# Nanobody swaps against an HPF/RaiA family ribosome-associated protein

Target: MQIQINSPQIQLPDALREFIERNTTEHLGHHAGMLTRIEVHLSDTNANKGGVDKRCLMEARPRGMDPLVAEHEATEFKEAFKGALDKLQRVLEKRFGKLSARERGLTE

Starting nanobody, numbered sequentially along the chain: QVQLVESGGGLVQAGGSLRLSCAASGSGGKMILAGWYRQAPGKQREVVATSTSAGDTDYADSVKGRFTISRDNDKNTVDLQMNNLKPEDTADYYCRARFKFGDEPLKEYWGQGTQVTVSS

Modelled complex:
């Protein structure tokens, strides 16, 4: 699964980049066949010098469909990413219909 | 290229309702994410509600059950129905949208805002 991380005005620490790539793969990887890529956009919203000013926008790019998107703002980039990832996971599950095969003991 | 124009703001008594409307003008793009933000004097701008072209919606906890976001993809509009308004809802309300132009990353646009005042 291709993951693109864009942080144009932010030096992204290697540890955070690895965290983003690992968690995106772990939580969304089972949708990889439906997607051409996932984009992760990190930005500082410059809102009044403090408080909640970090934003993460995640875009899943399905084949032949409009992007599915989620975003979250937080005081730190790690939390902004986790919030966006949780939202996008729910969007993808809703859109692509994930069976709870583990809970039922059967995969069709 | 894209202009967002808000309307529907004004003065309303507590417990009342307003409907904000945002219309996008311009050509060549598809509105993927749209939403409403607000900023009260001296406070940070906060998200109120968002809607995607896939029909997903999200609301701030402070407005759940009172506000409803809706969009019309044919007209490129996004509306916010605000019911049971409270004085703490007083703010400038801003329309925001992200547009798809081909395979490029989404582009963000903001409106100039509309004032909502809720009197007790």
């Amino acid at each position: 699964m291709q993951i693109q991380i864009n942080s144009p005005q932010i030096q992204l620490p290697d540890a955070l980049r690895e965290f983003i790539e690992r968690n995106t793969t772990e939580h969304l990887g089972h949708h990889a066949g439906m997607l051409t890529r996932i984009e992760v956009h990190l930005s500082d919203t410059n809102a009044n010098k403090g408080g909640v000013d970090k934003r993460c926008l995640m875009e899943a790019r399905p084949r032949g469909m409009d992007p599915l998107v989620a975003e979250h703002e937080a005081t730190e980039f790690k939390e902004a990413f986790k919030g966006a990832l949780d939202k996008l996971q729910r969007v993808l599950e809703k859109r692509f219909g994930k069976l709870s095969a583990r809970e039922r003991g059967l995969t069709e | 290229q894209v202009q967002l124009v808000e309307s529907g703001g004004g003065l309303v008594q507590a417990g009342g309702s307003l409907r904000l409307s945002c219309a996008a003008s311009g050509s060549g793009g598809k509105m993927i994410l749209a939403g409403w933000y607000r900023q009260a004097p001296g406070k940070q701008r906060e998200v109120v509600a968002t809607s995607t072209s896939a029909g997903d919606t999200d609301y701030a906890d402070s407005v759940k059950g009172r506000f409803t976001i809706s969009r019309d993809n044919d007209k490129n509009t996004v509306d916010l129905q605000m019911n049971n308004l409270k004085p703490e809802d007083t703010a400038d309300y801003y329309c925001r949208a992200r547009f798809k132009f081909g395979d490029e990353p989404l582009k963000e646009y903001w409106g100039q805002g509309t004032q909502v005042t809720v009197s007790s």

All structures and binding outcomes here are computed predictions, not measurements.

## CDR3 charges and the CDR2 turn

Round 1 is R96->E. In the binder's CDR3, R96 forms a salt bridge with target E71 and sits near the like-charged target R55. The predicted effect on binding is strongly unfavorable. No reliable pose emerges, but glutamate presumably turns attraction to E71 into repulsion, outweighing any benefit near R55.

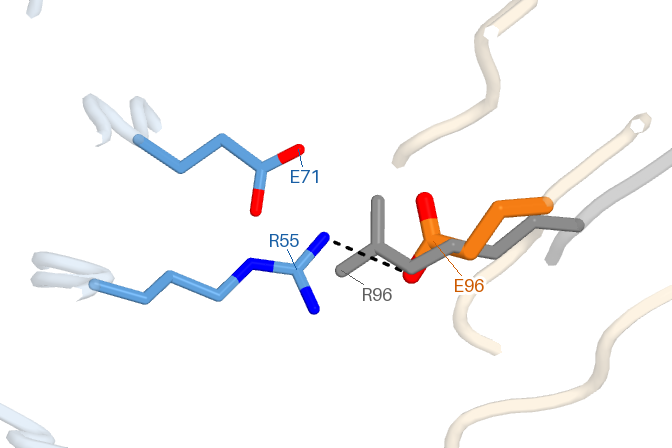
R96->E beside target R55 and E71, with the old side chain gray, the new one orange and target residues blue. These views use one predicted model apiece and draw its polar contacts as dashes; the description keeps to bonds found in a majority of the models.

Round 2, again on the starting design, is D103->A. This CDR3 aspartate pairs with target R37 and R61. My read on the prediction: probably a loss in affinity. The variant can't be placed with confidence, and losing those salt bridges is the likely cause.

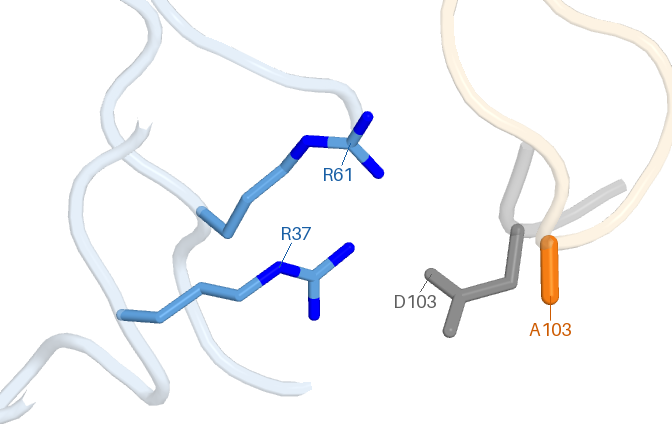
D103->A with target R37 and R61.

Round 3 is G55->S in CDR2, where the glycine just grazes target K94. This binder is predicted to stick worse than the current lead, still the starting design. Its pose is uncertain. The turn may need glycine's backbone freedom, or may lack room for a side chain.

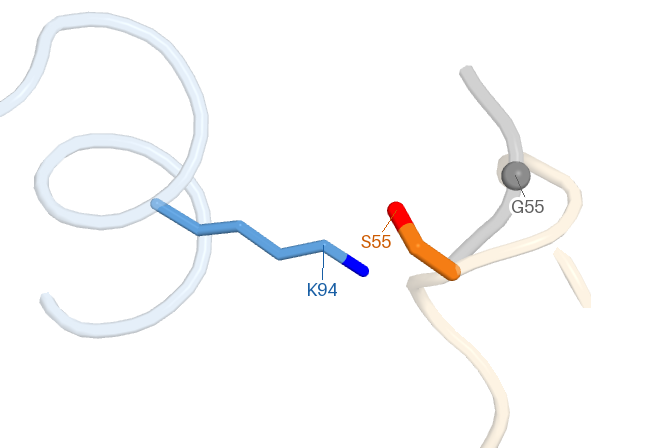
G55->S laid onto the earlier design's pose, near target K94.

Round 4 is R98->L in CDR3. The arginine lies against target L57 and pairs with target E71, but is also close to target R55. Predicted binding strength is far higher, and this becomes the current lead. Leucine keeps the L57 contact. Elsewhere, binder Q44 gains a hydrogen bond to the backbone of target N48, and binder D103 loses its bridge to target R61. A compact hydrophobe probably suits L57 while relieving repulsion from R55, and binder R96 remains to pair with E71.

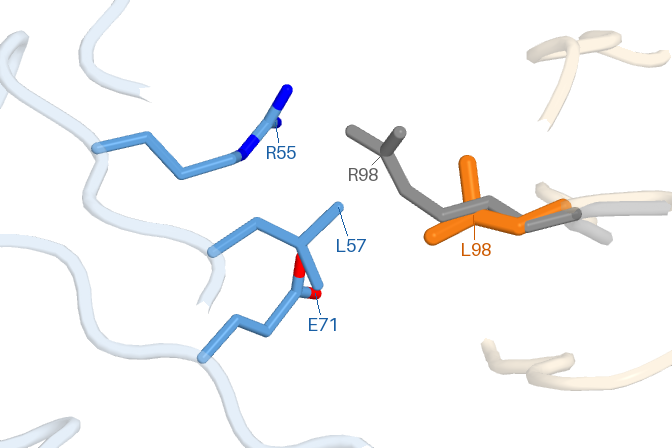
R98->L with target R55, L57 and E71.

## Along the target's strands and the D66 loop

Round 5 is L33->F in CDR1, where leucine rests on target strand residues V69 and E71. The swap is computed to be unfavorable for binding. Phenylalanine touches the same pair and binder D58 settles against target K87, but binder Q44 loses contact with target N48 and G51. The larger ring may nudge the binder in this setting, though its own contacts don't explain the loss.

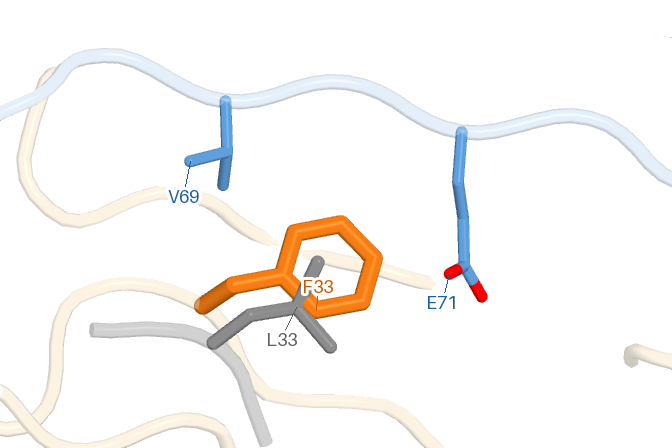
L33->F with target V69 and E71.

Round 6 repeats R96->E, now with binder L98 in place. R96 still pairs with target E71 near target R55. The prediction lists the effect as strongly unfavorable. Again there is no dependable pose, which suggests that E71 needs a positive partner here in either background.

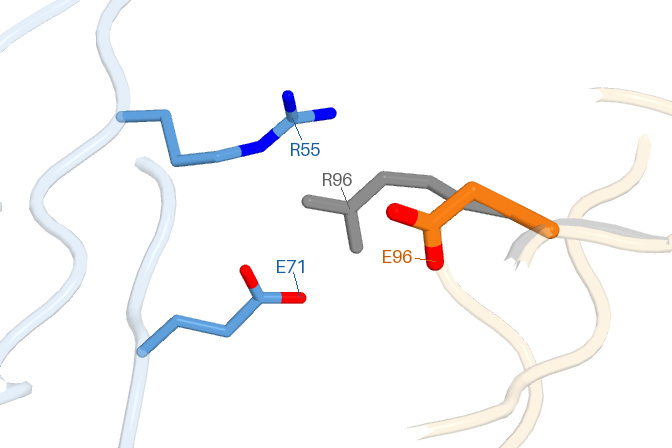
R96->E laid onto the earlier design's pose, with target R55 and E71.

Round 7 is K30->I + T52->Y + L106->K, one swap per CDR. Binder K30 forms a salt bridge with target D66, while T52 and L106 touch target V69 and E59 respectively. My read on the model: probably a loss in affinity.

I30 hardly reaches D66, and Y52 lies against target A70, K87 and V91. K106 pairs with target E39 and E59 and hydrogen bonds to target H41. The whole binder shifts, moving its Y37 hydrogen bond from target E71 to E73 and taking its K100 off target P67. The new contacts apparently don't repay what is lost, but I can't blame any single swap.

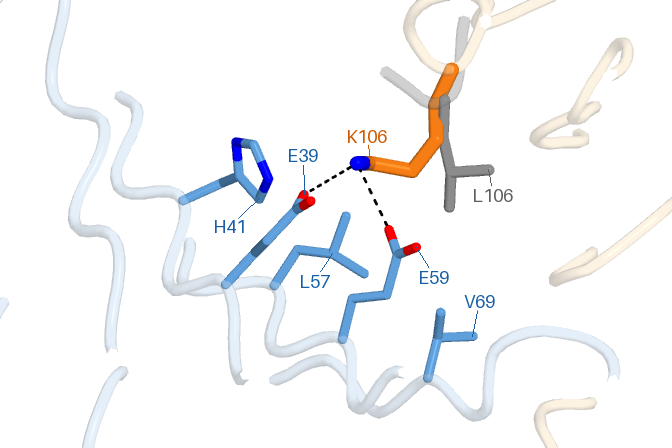
L106->K with target E39, H41, L57, E59 and V69.

Round 8 is D103->G. In the current lead, this aspartate has no stable target contact. The variant is expected to stick about as well as the lead, and the swap isn't kept. Glycine makes no lasting contact either. Unlike in round 2, there are no steady salt bridges to lose, which probably explains the difference.

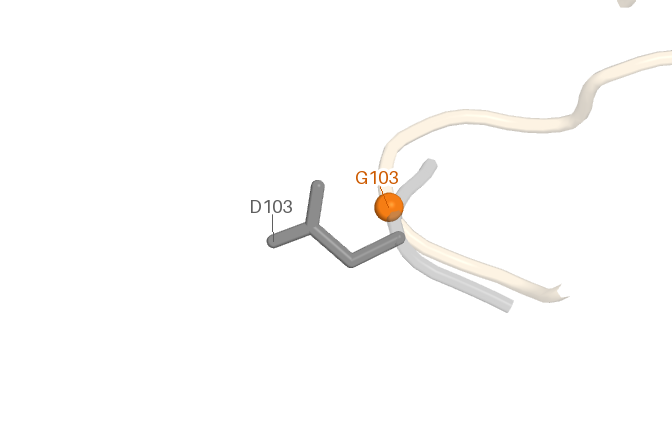
D103->G, with no target residue close enough to draw.

Round 9 is K30->R, at the CDR1 lysine that leans on and pairs with target loop residue D66. Modelled binding strength is about level with the current lead, so lysine stays. Arginine preserves the salt bridge, suggesting that the charge matters more than which side chain supplies it.

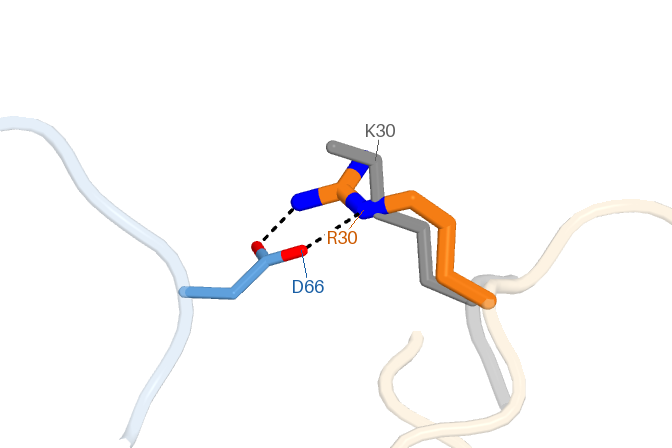
K30->R with target D66.

## CDR2 and the hydrophobic center

Round 10 is G55->A, at the CDR2 glycine that brushes target K94. The swap is predicted to be unfavorable for binding. Alanine finds no steady partner, binder K100 ends up near the like-charged target R61, and binder Q44 loses contacts with target N48, G51 and V52. Together with the serine result, this suggests the turn tolerates even small side chains poorly.

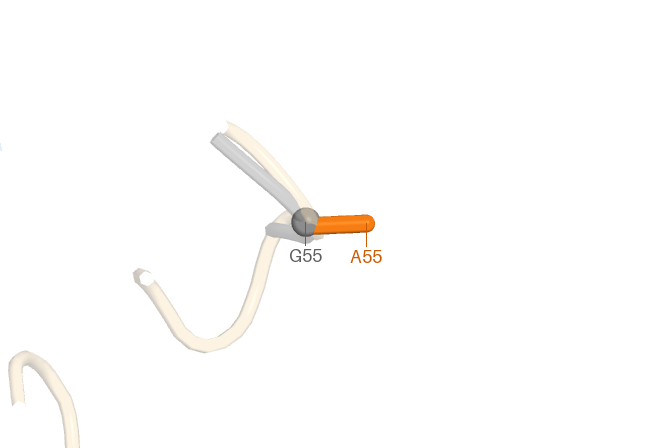
G55->A, with no target residue near enough to show.

Round 11 is L33->W + T52->V + D58->L. Binder L33 touches target V69 and E71, T52 also touches V69, and D58 pairs with K87 on the target's helix. The computed effect on binding is strongly unfavorable. With no trustworthy pose, I can only guess at the cause: tryptophan may be too bulky, and leucine cannot replace the salt bridge.

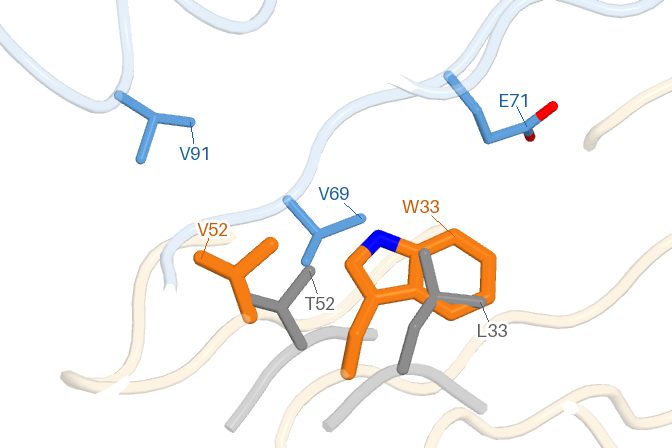
L33->W and T52->V with target V69, E71 and V91.

Round 12 is G28->I + L98->Y + K100->S. Binder G28 has no stable contact, L98 sits on target L57, and K100 touches target P67 and pairs with target D66. My read on this prediction: probably a large loss in affinity.

I28 finds no partner, Y98 still meets L57, and S100 only skims target R61 and P67. Binder D103 regains its R61 bridge, without rescuing the design. Losing the lysine's contacts or crowding position 98 could each contribute, but this round doesn't separate the three swaps.

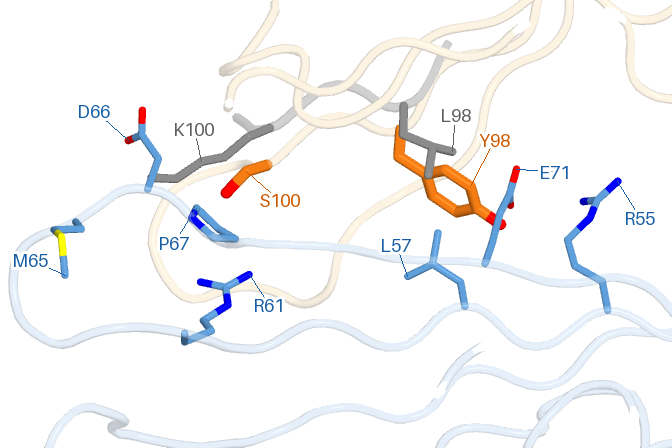
L98->Y and K100->S with target R55, L57, R61, M65, D66, P67 and E71.

## Around target P67 and V69, and onto the helix

Round 13 is I32->L in CDR1, where isoleucine contacts target D66 and V69. This binder is predicted to stick better than the current lead and replaces it, carrying L98 along. Leucine now rests on target P67 and V69, plausibly a better match for a nonpolar side chain. On the helix, binder D56 gains a salt bridge to target R90 and binder D58 presses against target K87. Binder Y37 switches its hydrogen bond from target E71 to E73. Binder Q44 loses its target N48 and G51 contacts here too, so those look dispensable.

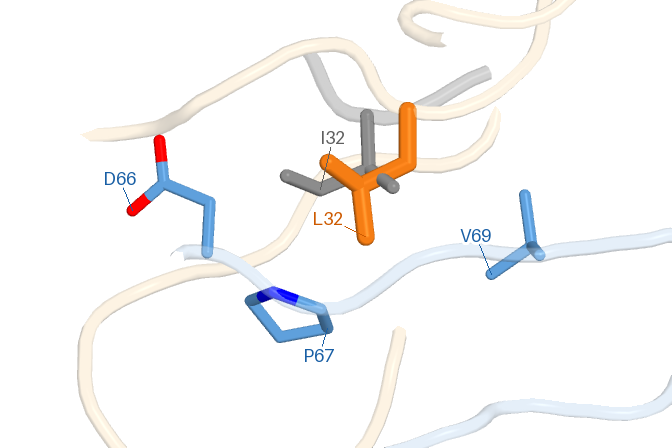
I32->L with target D66, P67 and V69.

Round 14 is K30->R + K100->T + D103->G. Binder K30 pairs with target D66. Binder K100 now pairs with target E59 and rests on target P67, close to target R61, which binder D103 grazes. Predicted binding strength is roughly level with the current lead, which stays. R30 keeps the D66 bridge, T100 only brushes D66 and P67, and G103 remains marginal. Binder L106 loses its contact with target L57.

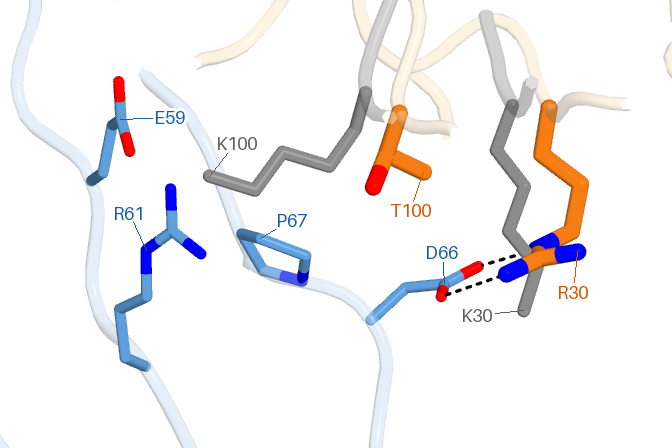
K100->T and K30->R with target E59, R61, D66 and P67.

Round 15 is K100->T alone, replacing the same lysine on target E59 and P67. In the model, this is unfavorable for binding. Threonine scarcely reaches P67, the salt bridge is gone, and binder L106 again leaves target L57. Lysine's length and charge probably both help. The other swaps in round 14 may have offset this cost, though the contacts don't show how.

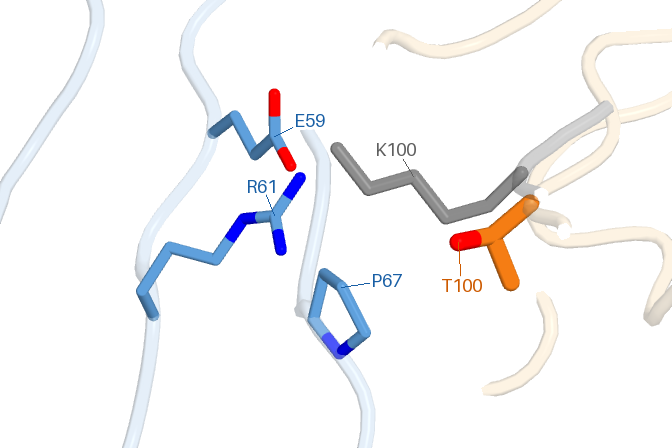
K100->T with target E59, R61 and P67.

Round 16 is L33->F + T52->A + D56->E. Binder L33 rests on target V69 and E71, T52 lightly touches V69, and D56 pairs with target R90 while contacting target V91. The predicted effect on binding is favorable, and all three swaps enter the current lead.

F33 keeps leucine's partners, and A52 skims target V69 and A70. E56 lies along R90 and V91, forming salt bridges with both R90 and target K94. Binder S53 now touches target L68 and makes a backbone-to-backbone hydrogen bond with V69. Perhaps the smaller alanine lets CDR2 approach the strand while the longer glutamate reaches along the helix. The credit goes to the combination, since L33->F alone was a predicted loss on an earlier lead.

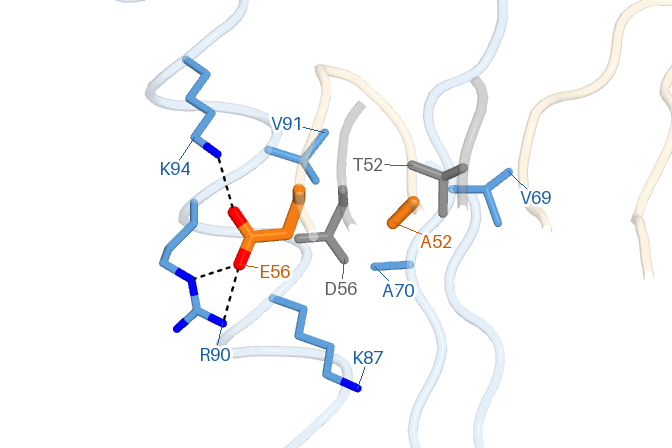
D56->E and T52->A with target V69, A70, K87, R90, V91 and K94.

## The whole interface

The best design carries I32->L + L33->F + T52->A + D56->E + R98->L. It is predicted to bind far better than the start, with a confidently modelled interface.

Final sequence: QVQLVESGGGLVQAGGSLRLSCAASGSGGKMLFAGWYRQAPGKQREVVATSASAGETDYADSVKGRFTISRDNDKNTVDLQMNNLKPEDTADYYCRALFKFGDEPLKEYWGQGTQVTVSS

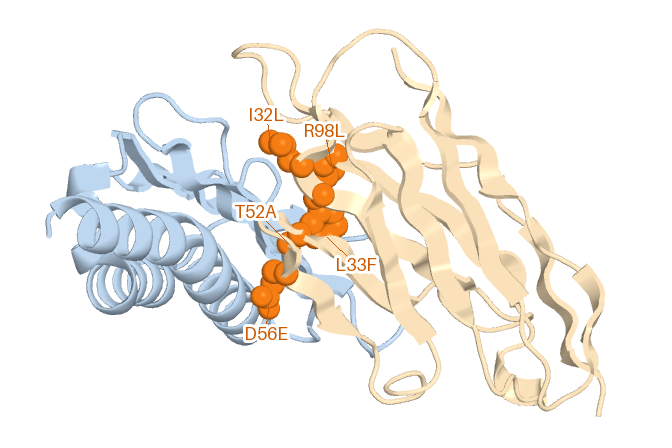
The final complex, with the target pale blue, the binder pale orange and side chains that differ from the start as orange spheres.

The predictions favor hydrophobic side chains over the target's exposed strands and adjoining loop: binder L98 and L106 on target L57, and binder L32 and F33 around target V69, with L32 also covering P67. Phenylalanine at 33 is favored only alongside A52 and E56, where binder S53 also bonds to the strand's backbone.

Around that patch, they favor complementary charges. Binder R96 opposite target E71 has the clearest support. Lysine or arginine at binder position 30 suits target D66, and binder K100 reaches target E59. Among the binder's acids, E56 meets target R90 and K94, D58 meets target K87, and E108, never swapped, meets target R55.

They disfavor glutamate at binder position 96, arginine at 98, replacing glycine 55, and shortening K100 to threonine on its own. Combinations with tryptophan at 33 or tyrosine at 52 or 98 also fare poorly, though none of those swaps was tested alone.